# Side-chain changes in a minibinder against ribonuclease VapC

An arginine projecting from a strand distinguishes the site examined here on ribonuclease VapC from Thermaceae. Its long side chain offered a 93-residue minibinder both a surface to lie against and a positive charge to pair with. All structures and outcomes below were computed, and no measurement of affinity supports them.

Target sequence: MIPPFLDTSALVKRYDPHEPGGSEVRALLEGAKAVLVSSLAIVEAVSAFRIKERQGVFTPEEVHLAVEALEAHAALQYRSVPPRPPVLREAKRLLLRHKLRAYDALHLATALVVARVGGLHPQELPFWTADEEQAKAAEAEGLAVRRV

Starting binder: DPLFRKLLAMPLFRRVYRRLMAMIEKGEVYQNPENFYEAILLAYLLFDYIIKEGVLEKLPDPNAAGRRFKRQLRRRYREENGLPPDDDDRRRR

Predicted complex (target, then binder):
Amino acid sequence: MIPPFLDTSALVKRYDPHEPGGSEVRALLEGAKAVLVSSLAIVEAVSAFRIKERQGVFTPEEVHLAVEALEAHAALQYRSVPPRPPVLREAKRLLLRHKLRAYDALHLATALVVARVGGLHPQELPFWTADEEQAKAAEAEGLAVRRV
Amino acid sequence: DPLFRKLLAMPLFRRVYRRLMAMIEKGEVYQNPENFYEAILLAYLLFDYIIKEGVLEKLPDPNAAGRRFKRQLRRRYREENGLPPDDDDRRRR
């Protein structure tokens, strides 16, 4: 199976499975040997954990444990793709065509570049997101979108 | 050579490997900056696979990673919702 690609909005649900879509993301990731992410997703996930702490959703200890879990999963399961020049170029194209934040465009660009250089038809690459604008853009670009 | 056979059974690894080898064989890697950066990305993906499947193979299952975190969240969730403690919170003799 081709590994699924998760943007940060989907990935972080592994670490709070009681949110909407959390059980779906957990089932995906616990059944997957490997997944694709942007290397930016690791940094963004830590930021998301701190936001949850400020909101009272996580305790400080739980943020620390979440970071440990995230780092272990990244070492074992997450195929992390850095934003090199082809990704940056693609992100700029996406920002000119879609209503996206810069980091959202970088995730989508990463998925599209991986599909292109890997010789995949975009429909062969599952793209998981919890963000509706991201989902719309990914569908318009031809990826096999999964909404969580 | 068992590692390489294992890796070639993985569809993304196989496609990336064949693409990079074809670029090298045809002398395309250094033809222009775009080809060079694509080859670098392909190589990065191959090395990430090799490291995780070959070097880290003996490490714990990813699903076991973060067990303390998962247990802590479940414990607090059950407590906040008036549910009994999870049996996973105790060692069995």

In the starting model, binder helix 3 ran past this arginine, target R79, and reached target P85, P86 and V117. Helix 2 met the target's N-terminus and the region around G119, while helix 4 and the preceding loop covered target residues including F58, E62 and L76. Each variant was compared with the baseline, the best design up to that point.

## 1. D48→A

The change D48→A in helix 3 performed about as well as the baseline in silico. The aspartate had formed a salt bridge with target R79, whereas alanine lay against target P3 in a shifted pose. New contacts, including a hydrogen bond from binder R19 to the target V117 backbone, may have compensated.

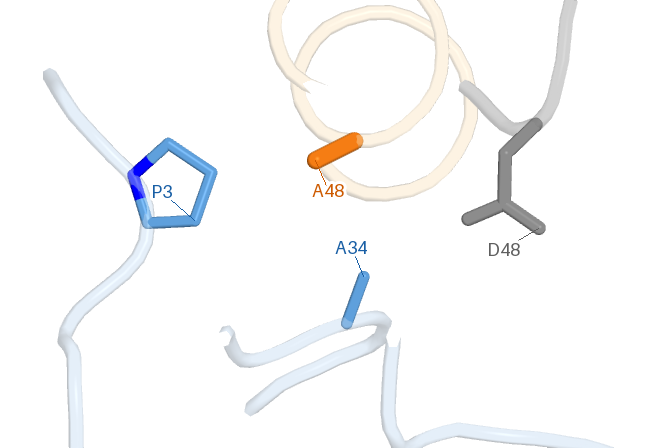
D48→A near target P3 and A34, with the old binder laid onto the new pose (old side chain gray, new orange, target residues blue). The close-ups each come from a single predicted structure, whose polar contacts are dashed; the text follows the consensus of the predictions, so the two can differ.

## 2. E34→Y

E34→Y, also in helix 3, left the ranking essentially unchanged. Salt bridges with target R89 and R116 gave way to a tyrosine resting against R89, suggesting that these charge pairs were dispensable.

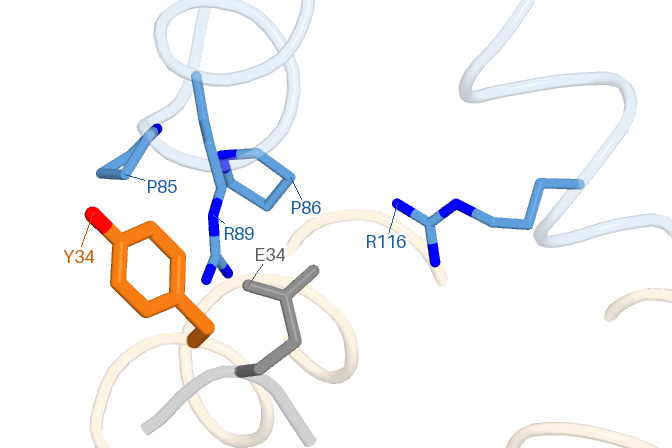
E34→Y with target P85, P86, R89 and R116.

## 3. K26→E

The charge reversal K26→E in helix 2 made no appreciable difference. Neither side chain kept a consistent contact with the target.

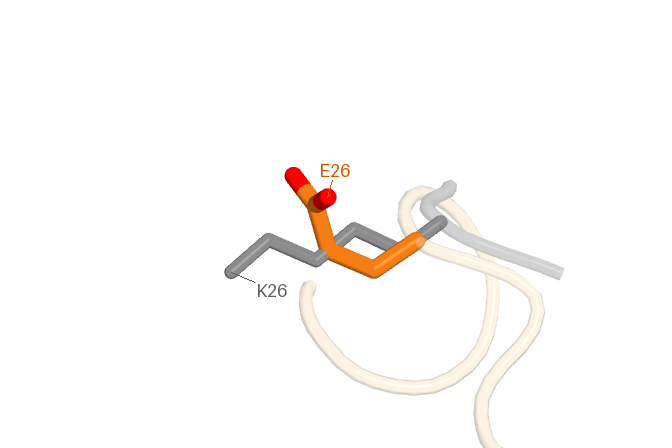
K26→E, with no target residue close enough to draw.

## 4. P62→N

With P62→N, in the loop before helix 4, the binder underperformed the baseline in silico by a wide margin. Proline had nestled against target L76 and Q77, its backbone hydrogen-bonded to target H73. The variant could not be placed reliably, perhaps because the rigid proline ring had held the loop in shape.

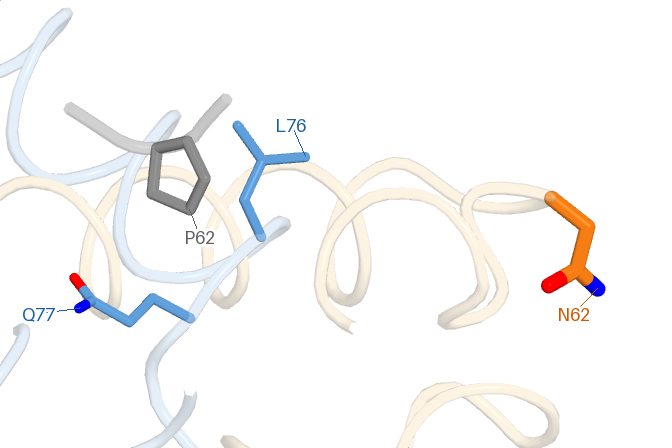
P62→N laid onto the earlier pose, beside target L76 and Q77.

## 5. D48→N

D48→N ranked level with the baseline. The neutral amide gave up the salt bridge to target R79 but still lay against it, and binder K52 gained hydrogen bonds to the target backbone at A74 and A75. As with alanine, the charge appeared unnecessary.

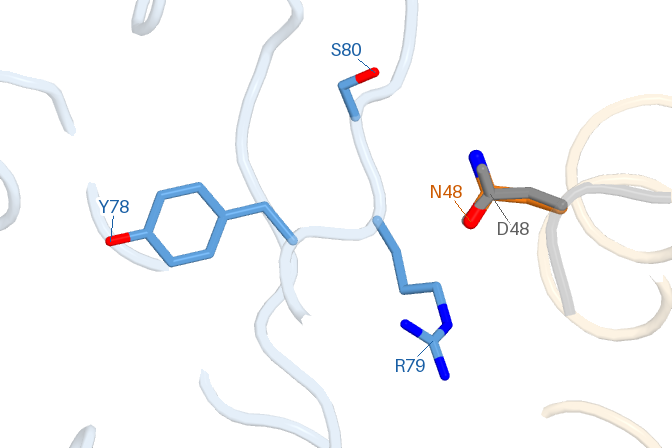
D48→N beside target Y78, R79 and S80.

## 6. R68→P

In helix 4, R68→P had little effect on the ranking. Arginine had lain against target L65 and paired with target E68; proline only grazed L65. Although proline usually disturbs helices, contacts gained elsewhere, such as binder N63 with target R14, may have offset any cost.

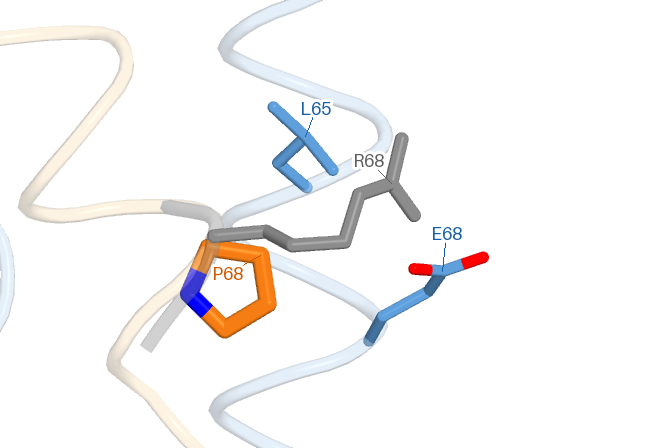
R68→P with target L65 and E68.

## 7. G66→S

The helix 4 variant G66→S roughly matched the baseline. Glycine had brushed target A69, and serine brushed both A69 and H73, apparently too lightly to matter.

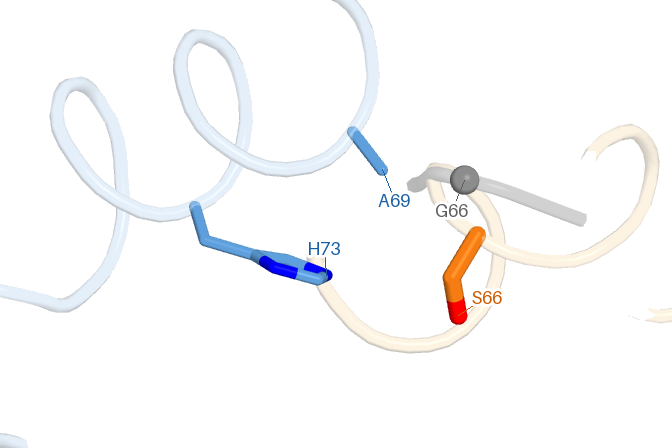
G66→S near target A69 and H73.

## 8. E53→T

E53→T in helix 3 proved neutral in silico. The shorter, uncharged threonine lost the salt bridge with target R79 and scarcely reached it, so this charge pair also seemed individually expendable.

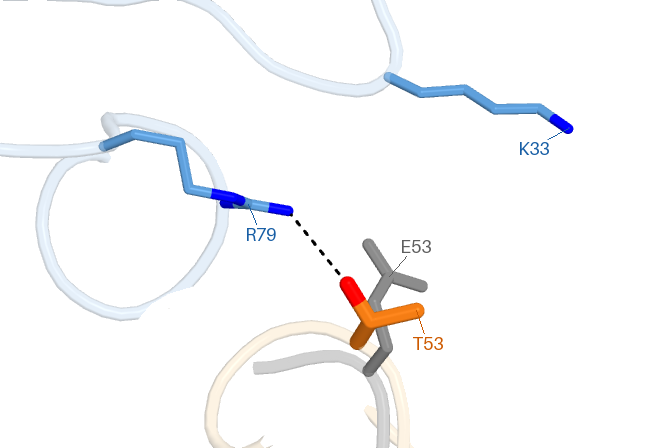
E53→T with target K33 and R79.

## 9. R76→N

R76→N in helix 4 underperformed the baseline in silico. Arginine had paired with target E62, rested against target T59 and hydrogen-bonded to the target V57 backbone. Asparagine kept only a glancing contact with E62, probably lacking both the reach and the charge for those interactions.

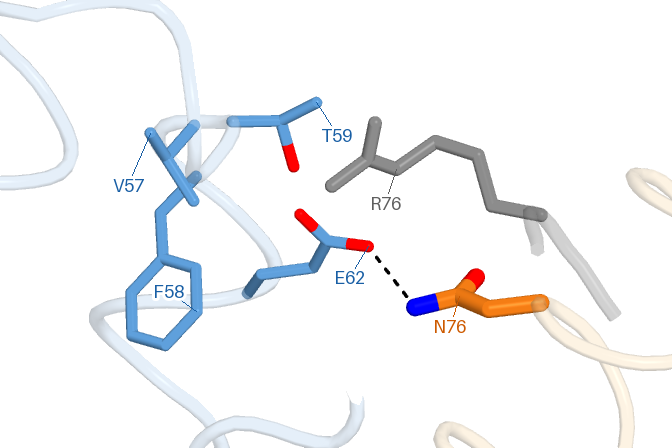
R76→N beside target V57, F58, T59 and E62.

## 10. L42→E

The binder carrying L42→E in helix 3 underperformed in silico. Leucine had made a hydrophobic contact with target V117, and glutamate yielded no dependable model of the complex. A likely cause is the cost of stripping water from a carboxylate against valine, which offers it no polar partner.

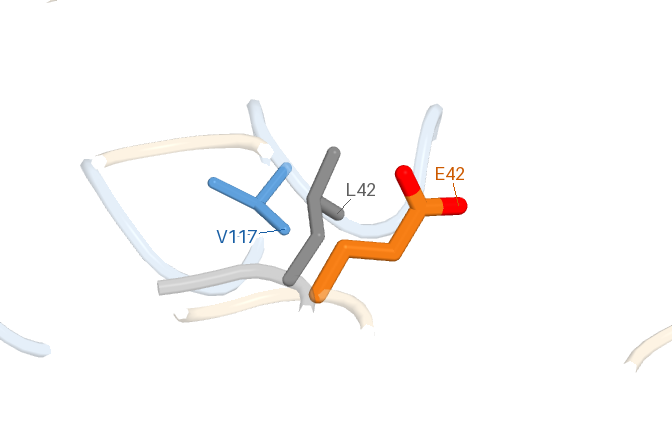
L42→E next to target V117.

## 11. L73→E

L73→E in helix 4 gave a variant that the baseline outperformed in silico. Leucine had lain against target F58 and E62, whereas glutamate met target P17, and binder N63 lost its contacts with target E30. An acid probably suited neither the aromatic F58 nor the negative E62.

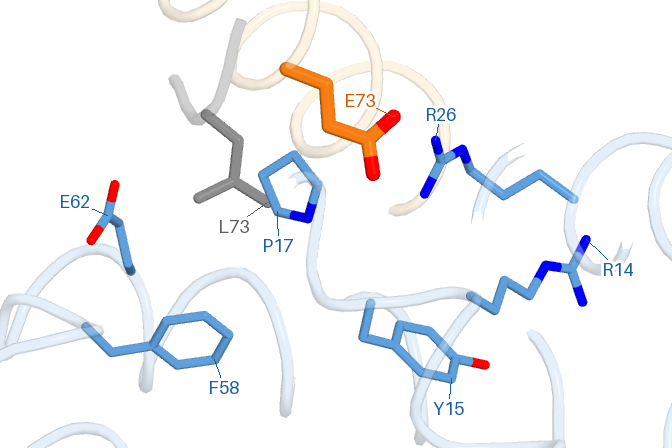
L73→E among target residues including P17, F58 and E62.

## 12. K52→D

After K52→D in helix 3, the design underperformed in silico. Lysine had stretched along target A75, L76 and R79 despite sharing the arginine's charge. Aspartate offered the complementary charge, yet no trustworthy pose emerged, suggesting that lysine's long side chain mattered more than the repulsion.

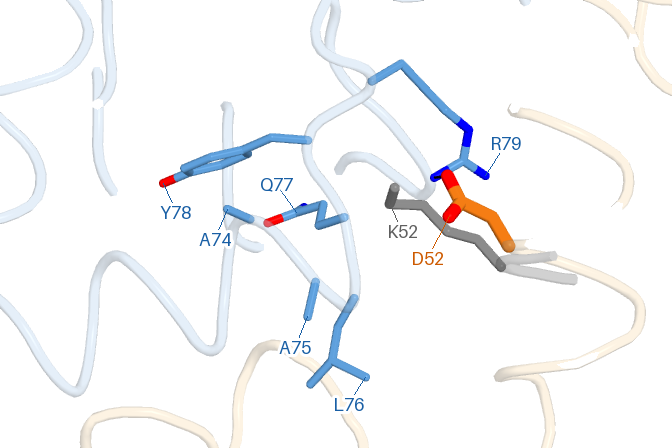
K52→D beside the target segment from A74 to R79.

## 13. E34→D

E34→D ranked alongside the baseline. The shorter acid kept the salt bridge with target R89 and lost that with target R116. Together with the tyrosine variant, this pointed to a permissive position.

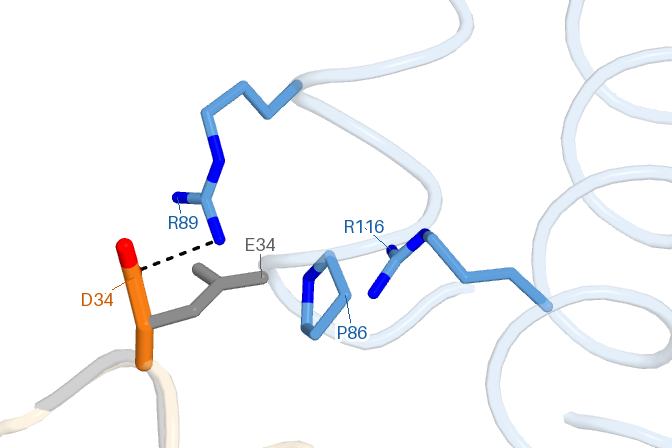
E34→D with target P86, R89 and R116.

## 14. R5→E

R5→E in helix 1 neither helped nor hurt appreciably. As at binder position 26, the charge was reversed where neither residue steadily engaged the target.

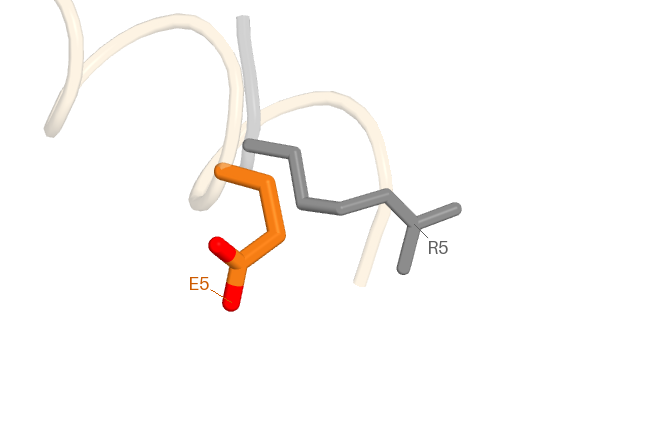
R5→E, with no target residue near enough to show.

## 15. Y37→E

Y37→E in helix 3 outperformed the baseline in silico and was carried forward. Glutamate retained tyrosine's contacts with target P85 and P86 and added a salt bridge to target R84. Its methylene groups could apparently serve the prolines while its carboxylate answered the nearby positive charge. Elsewhere, binder R15 gained a hydrogen bond to the target G118 backbone but lost its pairing with target E124.

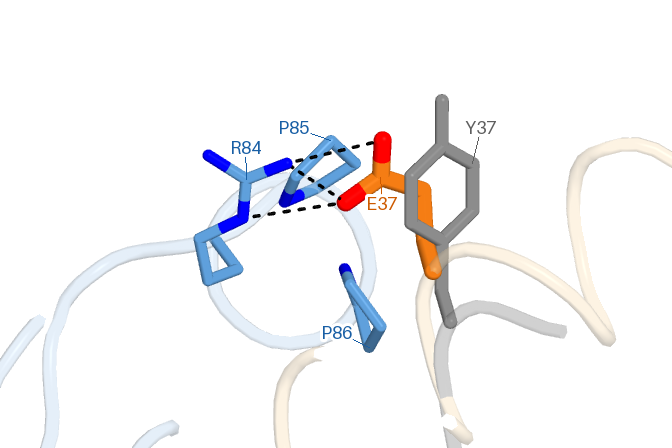
Y37→E with target R84, P85 and P86.

## 16. L42→M

Added to the E37 design, L42→M outperformed that baseline in silico and was kept. Methionine lay against target V117 as leucine had, while binder V16 now also met V117 and binder R19 hydrogen-bonded to its backbone. Unlike glutamate, methionine preserved the nonpolar contact, and its flexibility may have let helix 2 settle against the target.

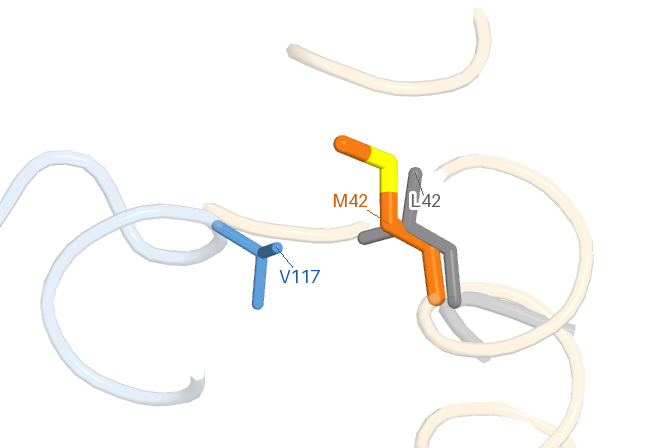
L42→M next to target V117.

## 17. Y44→D

Y44→D in helix 3, made on the E37/M42 baseline, outperformed it in silico and took its place. Aspartate kept tyrosine's contact with target P82 and formed a salt bridge with target R84. Binder E37 switched from R84 to target R89, and binder D48 gained a hydrogen bond to the target S80 backbone. Giving each of these arginines its own acid plausibly explained the gain.

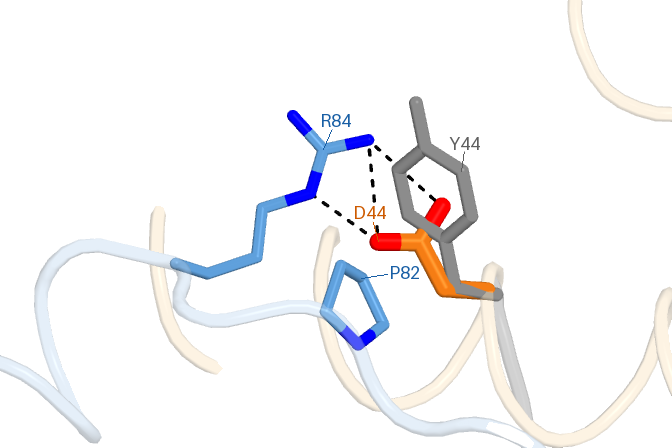
Y44→D with target P82 and R84.

## 18. Y49→D

Y49→D in helix 3 performed on a par with the E37/M42/D44 baseline and was not retained. Aspartate stayed against target R79, as tyrosine had, and added a salt bridge to it. The contacts do not explain why this brought no benefit.

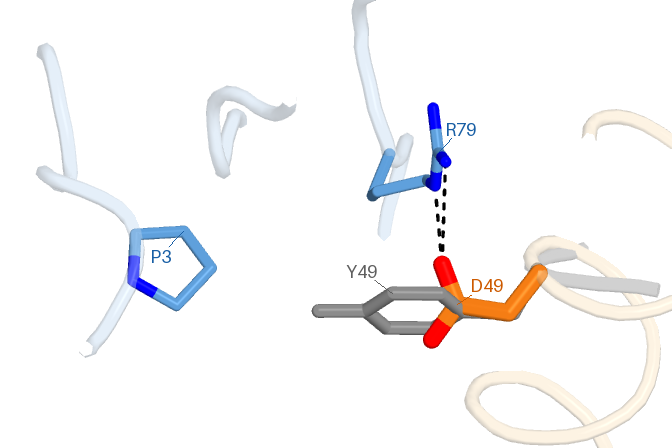
Y49→D near target P3 and R79.

## The resulting design and the target's preferences

The best design carried Y37→E/L42→M/Y44→D and far outperformed the starting binder in silico, with a confidently predicted interface.

Final binder: DPLFRKLLAMPLFRRVYRRLMAMIEKGEVYQNPENFEEAILMADLLFDYIIKEGVLEKLPDPNAAGRRFKRQLRRRYREENGLPPDDDDRRRR

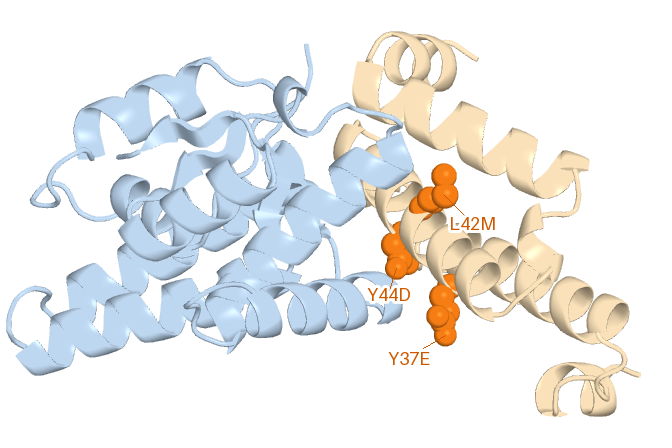
The final complex, with the target pale blue, the binder pale orange and side chains differing from the start as orange spheres.

The predictions favored an interface carried by binder helix 3 and supported by L12, R15, V16 and R19 of helix 2. Acids were preferred to tyrosine at binder positions 37 and 44, facing target R89 and R84. Target V117 called for nonpolar company: binder V16 and L41 lay against it, and methionine was the best residue tried at position 42. Beside target R79, the long binder K52 was worth keeping, whereas removing an acid at binder position 48 or 53, or adding one at 49, mattered little.

The predictions disfavored glutamate at the hydrophobic binder positions 42 and 73, aspartate at 52, and asparagine in place of P62 or R76. Positions 62, 73 and 76 were tested only in the starting design and lay outside the final interface, so their importance there remained uncertain. Overall, the models favored acids facing the arginines around the target's P85 and P86, a nonpolar side chain against its V117, and a long one along its A75 and L76.